# An antibody Fv against a DUF6221 family protein

A tryptophan stands out in one stretch of the DUF6221 family protein from Rhodococcus jostii. It is flanked by proline and phenylalanine and closely followed by three aspartates, so nonpolar rings and negative charge occur side by side.

Target sequence: MNARDRRNDPPSIIEFLAARIDEDEADATTACAEESPHWLHHIDAGLVRPDTWCLNNGLHEWVADCLTDAGPHIARHDPARTLREVTAKRTILNEYRNLTQTIARDREKNPWFVDDDTYAAEAALRKVVTALAAVYADHPDYDQSWG

Starting antibody Fv: VH: QVQLVQSGAEVKKPGSSVKVSCKASGYSIRFMTIHWVRQAPGQGLEWIGYIFPYLGITEYNQKFKDKATITADESTNTAYMELSSLRSEDTAVYYCARLNPLRGYWGQGTLVTVSS VL: DIQMTQSPSTLSASVGDRVTITCSASSSVELLHWYQQKPGKAPKLLIYTADKLASGVPARFSGSGSGTEFTLTISSLQPDDFATYYCHQLGTPPLTFGQGTKVEVK

Predicted complex (target, then binder):
Amino acid sequence: MNARDRRNDPPSIIEFLAARIDEDEADATTACAEESPHWLHHIDAGLVRPDTWCLNNGLHEWVADCLTDAGPHIARHDPARTLREVTAKRTILNEYRNLTQTIARDREKNPWFVDDDTYAAEAALRKVVTALAAVYADHPDYDQSWG
Amino acid sequence: QVQLVQSGAEVKKPGSSVKVSCKASGYSIRFMTIHWVRQAPGQGLEWIGYIFPYLGITEYNQKFKDKATITADESTNTAYMELSSLRSEDTAVYYCARLNPLRGYWGQGTLVTVSS
Amino acid sequence: DIQMTQSPSTLSASVGDRVTITCSASSSVELLHWYQQKPGKAPKLLIYTADKLASGVPARFSGSGSGTEFTLTISSLQPDDFATYYCHQLGTPPLTFGQGTKVEVK
């Protein structure tokens, strides 16, 4: 049990978000691996199902049996929507990561020179990334000081 | 439009101090790197130091480290430079400036005259 | 400290002349800017990073050079160009200026 493991450091907000986005992508990909990523709610039957349907063999694939009130919510948050949300979140995170890397390189080259436009952009993107991280505030690696 | 407006001219006696103000309008001073530059009569430009409030950074030319103190007040959007222990060779026009090559601005300058 | 030495200190020229001002650094400089200053006015940025034209600056101004030797050129001098010019290094504190070059009417 006393191996010198290297998991002493908590993740940065960038590492945290990247991991949560990857998890969301994996779950959504698994949920639609054999079926359409688009879900429909059949209000009269209390069912959520992929928008594809197999007529010729009598097979019906259901996502969930649900109370009427939950069905529209479940169908609205289908794998297709989740994957679009993943793409959007990853784009935002990559912009922030690229900006922080630019700041780091500029500091190494000219440690006393401050490009204040770059830091204004960093401050704005930091707020956006902080808001995105709060979506995952129930995760044990979430750092309450980010809020 | 962004402007840097400095306080008016000062006449001071040797040994006293002066505090020059530099009020920004049109954009938050929090994200401005505000430099101070002086120009003695008939002389060239000399860099004093800068402040960047967002990171809480001040940097000084070593020549002025014990002479100048640069601060900022974000609530009034104003940067300040205080000169202590004034001597006649401190007589100069003092500029505040944002030296950003794309969004840079200079204040109009403040003449500080030190004479007995 | 990096010393910035400009040459010439004073230059007499006529409208239409090609004007060349040089700036020599005592050691290598990566960030070099050129400023124009008229009497009673604050400096105005002309060229940044040795060779990039600042916004609103006429195309007759150009800059070149790297390392320790830099040049500001005015291709055809205009009446508005009679002024004092400074180079300024922002690479290594203290962020030193050259001593200036006054361009005056011949």

All structures and binding outcomes here were computed rather than measured. H: and L: mark the binder's heavy and light chains, numbered sequentially rather than by an antibody scheme, and unprefixed residues belong to the target. Each variant was compared with the parent sequence, the best design up to that point.

## H:p.Gly56Asp + L:p.Thr92Ser

H:Gly56 in CDR-H2 had no steady target contact, and L:Thr92 in CDR-L3 grazed Trp112. In the modelled complex, the pair was affinity-reducing and was discarded. No reliable pose emerged, and the sparse original contacts did not explain the loss.

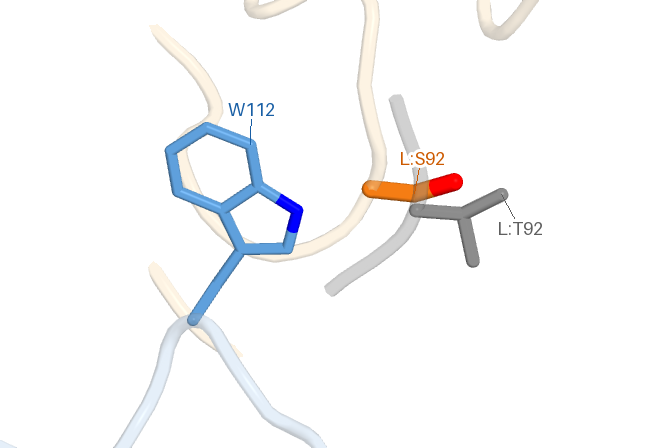
L:p.Thr92Ser beside Trp112, with the old side chain gray, the new one orange and target residues blue. In every panel, a dashed line is a polar contact in that particular model; the description keeps to bonds found in a majority of the models.

## H:p.Phe52Tyr + L:p.Glu30Arg + L:p.Gly91Ser

H:Phe52 in CDR-H2 lay against Val114, Asp116 and Tyr119. L:Glu30 in CDR-L1 brushed Lys109, and L:Gly91 in CDR-L3 brushed Trp112. These changes yielded a binder predicted to grip far less firmly. It could not be placed confidently and was dropped. A hydroxyl in a packed position, or positive charge near Lys109, may have been unfavorable.

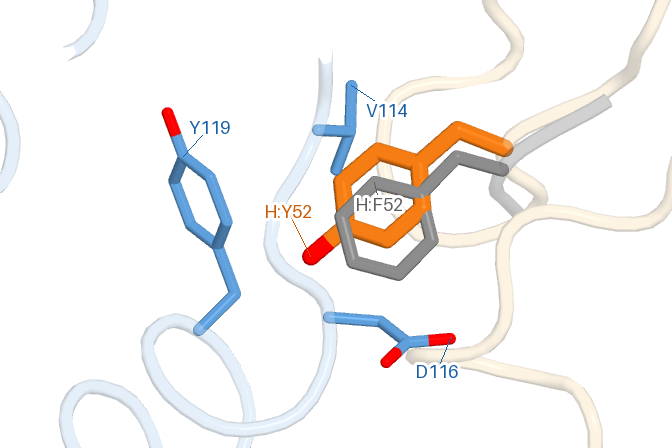
H:p.Phe52Tyr laid onto the parent's pose, with Val114, Asp116 and Tyr119.

## H:p.Leu55Phe + H:p.Arg98Ile + H:p.Arg103His

H:Leu55 in CDR-H2 rested on Tyr119. In CDR-H3, H:Arg98 formed salt bridges with Asp116 and Asp117, and H:Arg103 with Asp117. The changes were expected to lower affinity sharply, and the parent sequence stood. The pose was unresolved. Removing both arginines plausibly left the aspartates without a countercharge, although the bulkier ring could also have contributed.

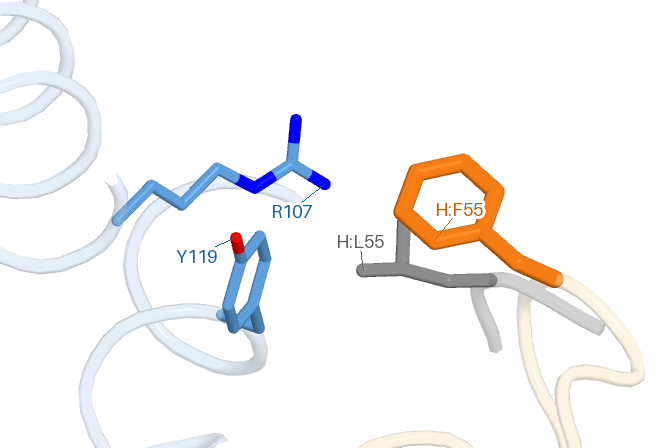
H:p.Leu55Phe laid onto the parent's pose, with Arg107 and Tyr119.

## H:p.Ile57Leu + H:p.Leu99Ile + H:p.Pro101Val

H:Ile57 in CDR-H2 and H:Leu99 and H:Pro101 in CDR-H3 all lacked steady target contacts. The combination was computed to be affinity-enhancing and became the parent sequence.

H:Val101 now packed against Phe113, H:Leu57 skimmed Arg107 and Val114, and H:Ile99 remained unengaged. Elsewhere, H:Phe31 gained packing with Tyr119, and H:Asn100 with Asp116. Covering the Phe113 ring with a nonpolar side chain may have helped, but no change was tested alone.

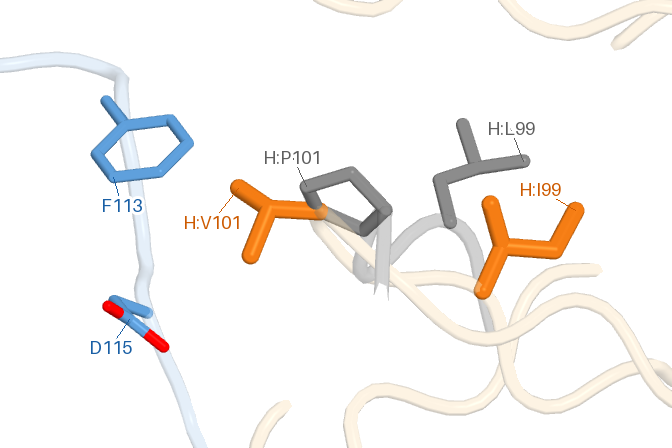
H:p.Pro101Val + H:p.Leu99Ile, with Phe113 and Asp115.

## H:p.Arg98Gln + H:p.Asn100His

Both CDR-H3 residues engaged Asp116 and Asp117, H:Arg98 through salt bridges and H:Asn100 through hydrogen bonds. The resulting binder was predicted to hold the target less firmly and was set aside.

H:Gln98 hydrogen-bonded to Asp116, while H:His100 lay against Asp116 and bonded to Asp115. Neither reached Asp117, which suggested that the rearranged polar network fitted the aspartates less well.

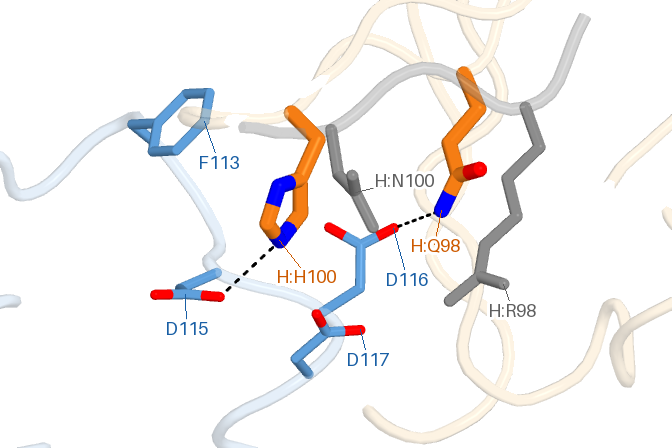
H:p.Asn100His + H:p.Arg98Gln, with Phe113, Asp115, Asp116 and Asp117.

## H:p.Phe31Leu + H:p.Leu55His

H:Phe31 in CDR-H1 covered Tyr119, Ala120 and Ala123 on a target helix, and H:Leu55 also met Tyr119. The pair was expected to lower affinity greatly and was rejected. No dependable pose was found. Small alanines leave room for a broad ring, which leucine may have replaced poorly, and histidine added polarity near Tyr119.

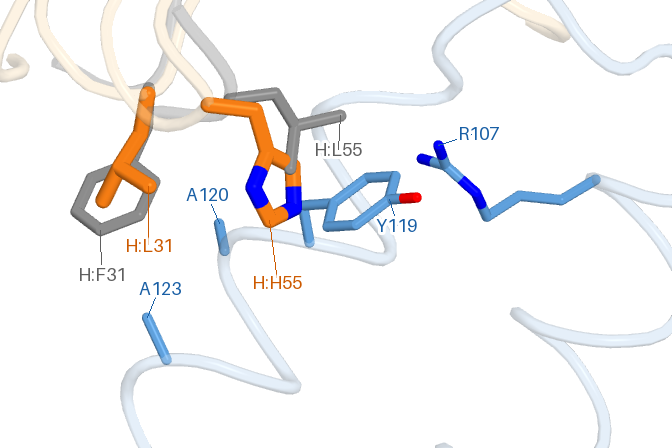
H:p.Phe31Leu + H:p.Leu55His, with Arg107, Tyr119, Ala120 and Ala123.

## H:p.Leu102Ile + L:p.Leu31Gly

H:Leu102 in CDR-H3 grazed Asp117, and L:Leu31 in CDR-L1 packed against Phe113. The variant was modelled as affinity-reducing and was not kept. Neither new residue held a steady contact. Glycine has no side chain with which to cover Phe113, a plausible source of the loss.

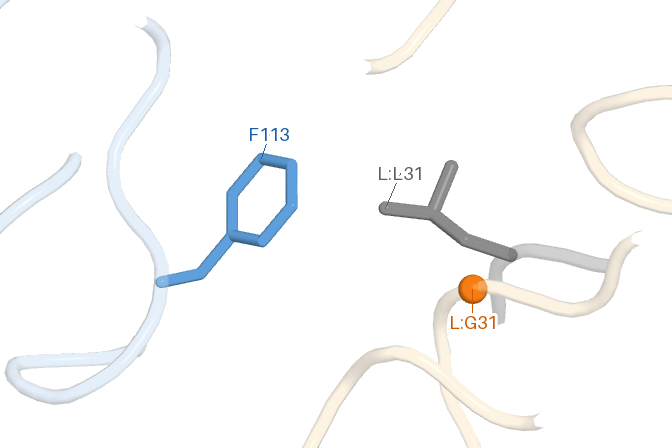
L:p.Leu31Gly beside Phe113.

## H:p.Thr33Ile + L:p.Thr92Ser + L:p.Pro93Ile

H:Thr33 in CDR-H1 hydrogen-bonded to Asp116. In CDR-L3, L:Pro93 rested on Trp112, which L:Thr92 only brushed. The changes yielded a binder predicted to grip more firmly, and all three were carried forward.

The pose shifted. H:Ile33 packed against Pro111 and Trp112, L:Ile93 stayed on Trp112, and L:Ser92 lightly touched Asn110. H:Tyr27 gained hydrogen bonds to the backbone of Asp116 and Asp117. Meanwhile H:Tyr50 lost its bond to the Trp112 backbone, and both it and H:Phe52 left Val114. A more nonpolar enclosure for the tryptophan may have outweighed those losses, though the credit belonged to the set.

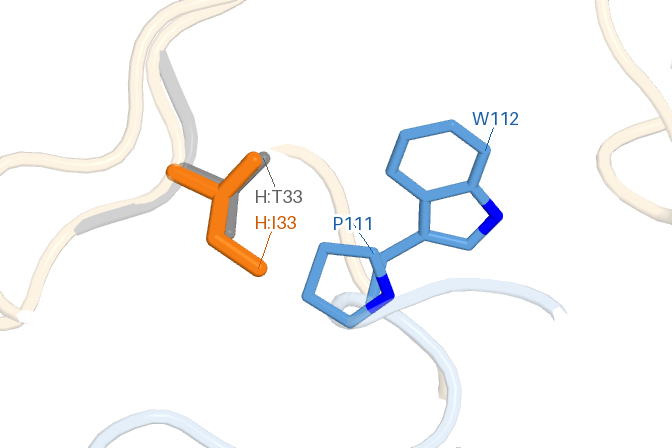
H:p.Thr33Ile with Pro111 and Trp112, the old binder laid onto the new pose.

## H:p.Pro53Leu + H:p.Arg98Leu

H:Pro53 in CDR-H2 had no steady contact, and H:Arg98 now formed a salt bridge only with Asp116. The pair was expected to raise affinity and entered the parent sequence.

H:Leu53 remained unengaged, and H:Leu98 scarcely reached Asp116. However, H:Arg103 moved a salt bridge from Asp115 to Asp116. H:Leu55 gained packing with Tyr119 and H:Val101 with Asp115, while H:Asn100 lost a hydrogen bond to Asp115. In this pose, one arginine could apparently take over the other's partner, although the contacts did not fully explain the gain.

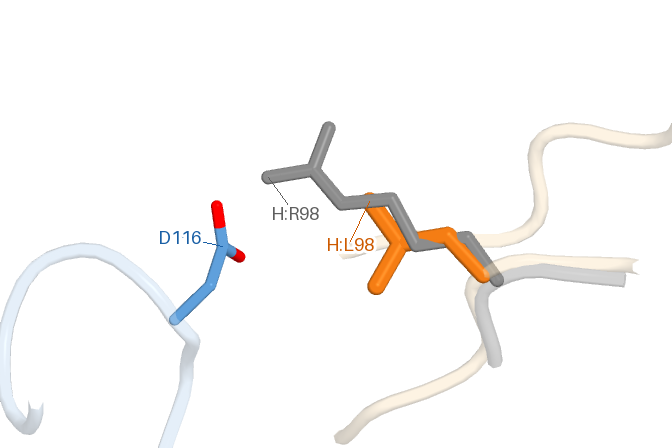
H:p.Arg98Leu beside Asp116.

## H:p.Phe31Ala + H:p.Tyr50Leu + L:p.Ile93Arg

H:Phe31 covered Tyr119, Ala120 and Ala123. H:Tyr50 in CDR-H2 lay against Pro111 and Trp112, and L:Ile93 against Trp112. The combination was predicted to be strongly affinity-reducing and was discarded. Its pose was uncertain. Removing two rings and placing a charge beside the tryptophan probably disrupted both nonpolar patches.

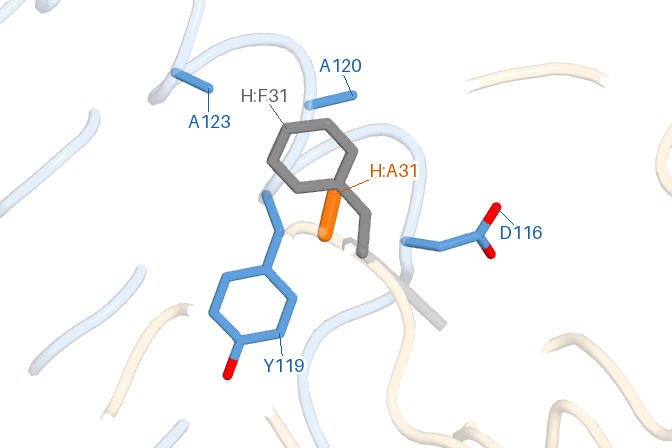
H:p.Phe31Ala, with Asp116, Tyr119, Ala120 and Ala123.

## H:p.Asn100Ser + H:p.Arg103Lys + L:p.Ile93Leu

H:Asn100 packed against Trp112 and Asp115 and hydrogen-bonded to Asp116. H:Arg103 paired with Asp116 and Asp117, and L:Ile93 met Trp112. These conservative changes gave a looser predicted grip, so the parent sequence stood.

H:Lys103 formed salt bridges with all three aspartates, and L:Leu93 stayed on Trp112, but H:Ser100 only grazed its neighbors. H:Tyr27 lost its bond to the Asp117 backbone, and H:Val101 left Val114. Preserving charge seemed insufficient when the close fit around it loosened.

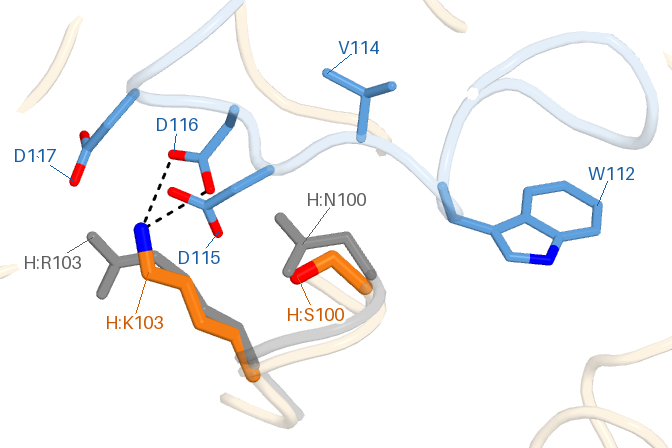
H:p.Arg103Lys + H:p.Asn100Ser, with Trp112, Val114, Asp115, Asp116 and Asp117.

## H:p.Arg103Pro + L:p.Leu90Ala

H:Arg103 supplied salt bridges to Asp116 and Asp117, while L:Leu90 in CDR-L3 held Trp112 through packing and a backbone hydrogen bond. The changes were expected to lower affinity severely and were dropped. No trustworthy pose remained. Proline removed the charge and may have distorted the loop, while alanine probably covered less of the tryptophan.

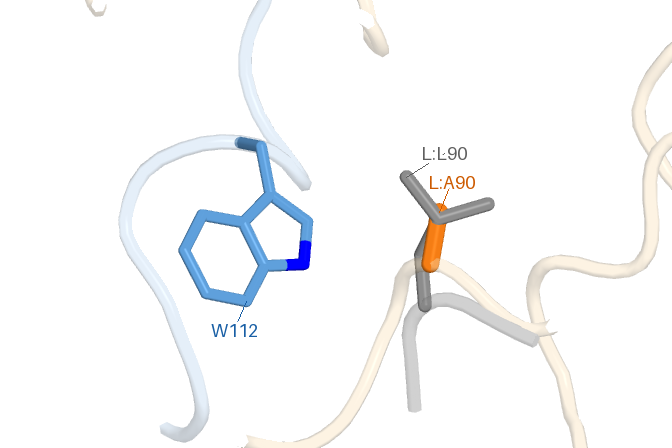
L:p.Leu90Ala laid onto the parent's pose, with Trp112.

## H:p.Tyr50Gln + H:p.Leu102Asp + H:p.Arg103Gly

H:Tyr50 lay against Pro111 and Trp112, H:Leu102 rested on Asp115, and H:Arg103 paired with Asp116 and Asp117. The variant was computed to be strongly affinity-reducing and was rejected. It could not be positioned reliably. Making CDR-H3 more negative opposite the aspartates likely caused repulsion, perhaps compounded by the missing ring.

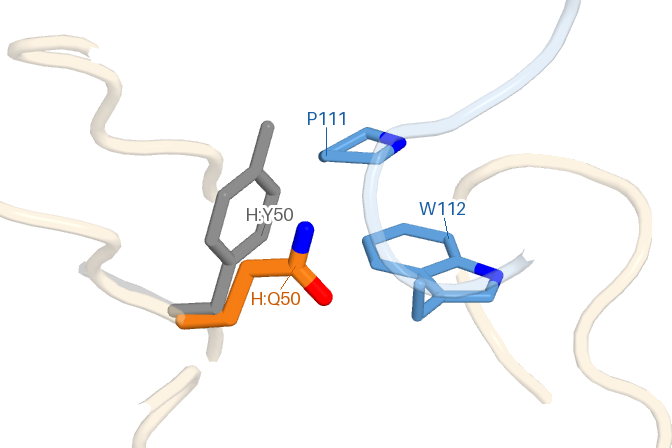
H:p.Tyr50Gln laid onto the parent's pose, with Pro111 and Trp112.

## H:p.Phe52Asp + H:p.Asn100Leu

H:Phe52 spanned Pro111 and Tyr119, while H:Asn100 touched Trp112 and Asp115 and bonded to Asp116. The pair yielded a binder predicted to grip much less firmly, and it was not kept. The pose was unresolved, but both changes looked mismatched: aspartate put charge against rings, and leucine's side chain offered Asp116 no hydrogen bond.

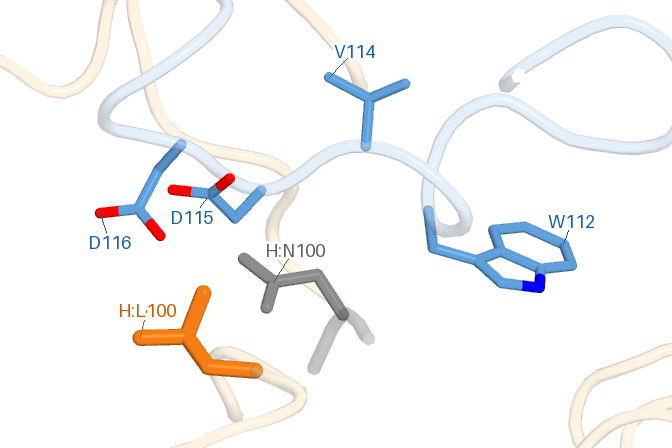
H:p.Asn100Leu laid onto the parent's pose, with Trp112, Val114, Asp115 and Asp116.

## H:p.Tyr27Val + H:p.Val101Leu + L:p.Gly91Tyr

H:Tyr27 in CDR-H1 hydrogen-bonded to Asp116 and Asp117. H:Val101 bonded backbone to backbone with Trp112 and packed against Phe113, Val114 and Asp115. L:Gly91 made a backbone hydrogen bond with Asn110. The changes were expected to leave affinity roughly intact, and the parent sequence was retained.

H:Leu101 and L:Tyr91 preserved their predecessors' contacts, whereas H:Val27 disengaged. L:Tyr91 also packed against Lys109 and Phe113, as L:Glu30 lost its Lys109 salt bridge and Phe113 contact. Gains and losses may have cancelled.

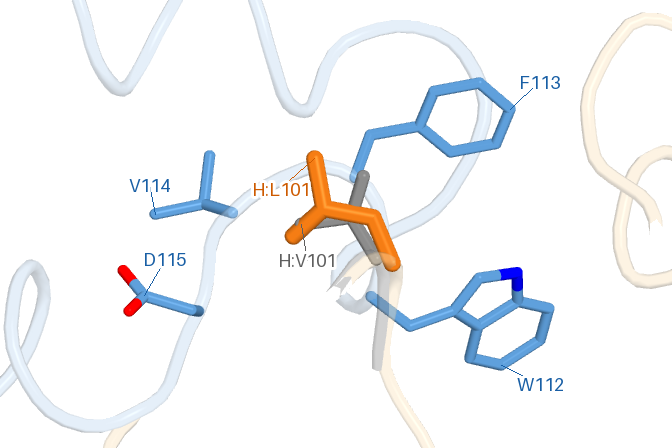
H:p.Val101Leu, with Trp112, Phe113, Val114 and Asp115.

## H:p.Tyr27His + L:p.Gly91Trp + L:p.Ser92Thr

H:Tyr27 bonded to Asp116 and Asp117, and L:Gly91 to Asn110, which L:Ser92 brushed. In the modelled complex, the variant was about affinity-neutral and was not adopted.

H:His27 still bonded to Asp116, and L:Thr92 grazed Lys109. L:Trp91 kept the Asn110 bond and covered Lys109 and Phe113. L:Glu30 again lost its salt bridge and Phe113 contact, and H:Leu55 left Tyr119. A ring replacing L:Gly91 thus appeared to trade one set of contacts for another.

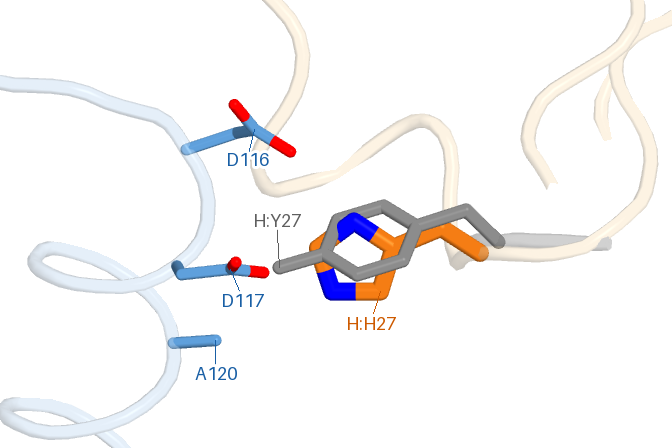
H:p.Tyr27His, with Asp116, Asp117 and Ala120.

## H:p.Tyr54Leu + H:p.Asn100Ser

H:Tyr54 in CDR-H2 lay on Tyr119 and Ala123 and hydrogen-bonded to Glu122. H:Asn100 touched Trp112 and Asp115 and bonded to Asp116. The resulting binder was predicted to hold the target far less firmly and was discarded.

H:Leu54 retained only Tyr119, and H:Ser100 bonded to Asp115 instead. H:Arg103 gained a salt bridge to Asp115, but H:Leu55 left Tyr119 and H:Val101 left Val114. The smaller side chains probably weakened the fit at both the helix and the aspartates.

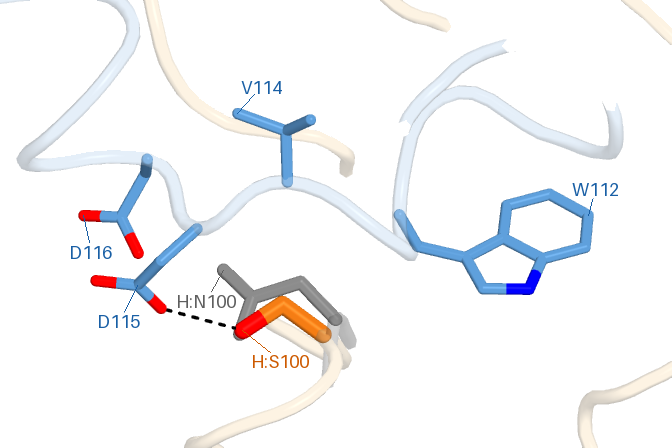
H:p.Asn100Ser, with Trp112, Val114, Asp115 and Asp116.

## The resulting design

The best design was the one reached with H:p.Pro53Leu + H:p.Arg98Leu. In full, it carried H:p.Thr33Ile + H:p.Pro53Leu + H:p.Ile57Leu + H:p.Arg98Leu + H:p.Leu99Ile + H:p.Pro101Val + L:p.Thr92Ser + L:p.Pro93Ile. It was predicted to bind far better than the start, with a confidently modelled interface.

Final sequence: VH: QVQLVQSGAEVKKPGSSVKVSCKASGYSIRFMIIHWVRQAPGQGLEWIGYIFLYLGLTEYNQKFKDKATITADESTNTAYMELSSLRSEDTAVYYCALINVLRGYWGQGTLVTVSS VL: DIQMTQSPSTLSASVGDRVTITCSASSSVELLHWYQQKPGKAPKLLIYTADKLASGVPARFSGSGSGTEFTLTISSLQPDDFATYYCHQLGSIPLTFGQGTKVEVK

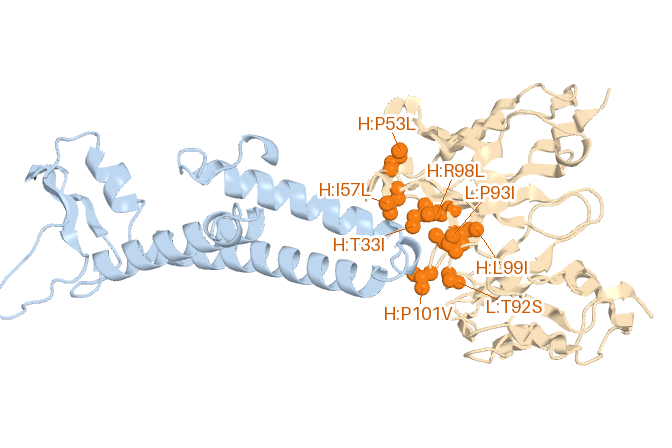
The final complex, with the target pale blue, the binder pale orange and side chains that differ from the start as orange spheres.

## What the predictions favored

Because changes always came in groups, preferences at single positions remained inferences. The predictions favored a nonpolar enclosure for Trp112, built from H:Ile33, H:Tyr50, L:Leu90, L:Ile93 and L:Leu95 alongside H:His35. Aliphatic side chains at H:Val101 and L:Leu31 covered the neighboring Phe113.

Along the helix bearing Tyr119, Ala120 and Ala123, they favored the aromatic rings of H:Phe31, H:Phe52 and H:Tyr54, supported by H:Leu55. Opposite the aspartates, they favored the amide of H:Asn100 and the positive charge of H:Arg103, and every variant that replaced either fared worse. H:Arg98 was dispensable in the shifted pose, while H:Tyr27 and L:Gly91 tolerated joint replacement without benefit.

The predictions argued against shrinking the side chains that cover the target's rings, placing charge against those rings, and stripping CDR-H3 of positive charge or making it acidic.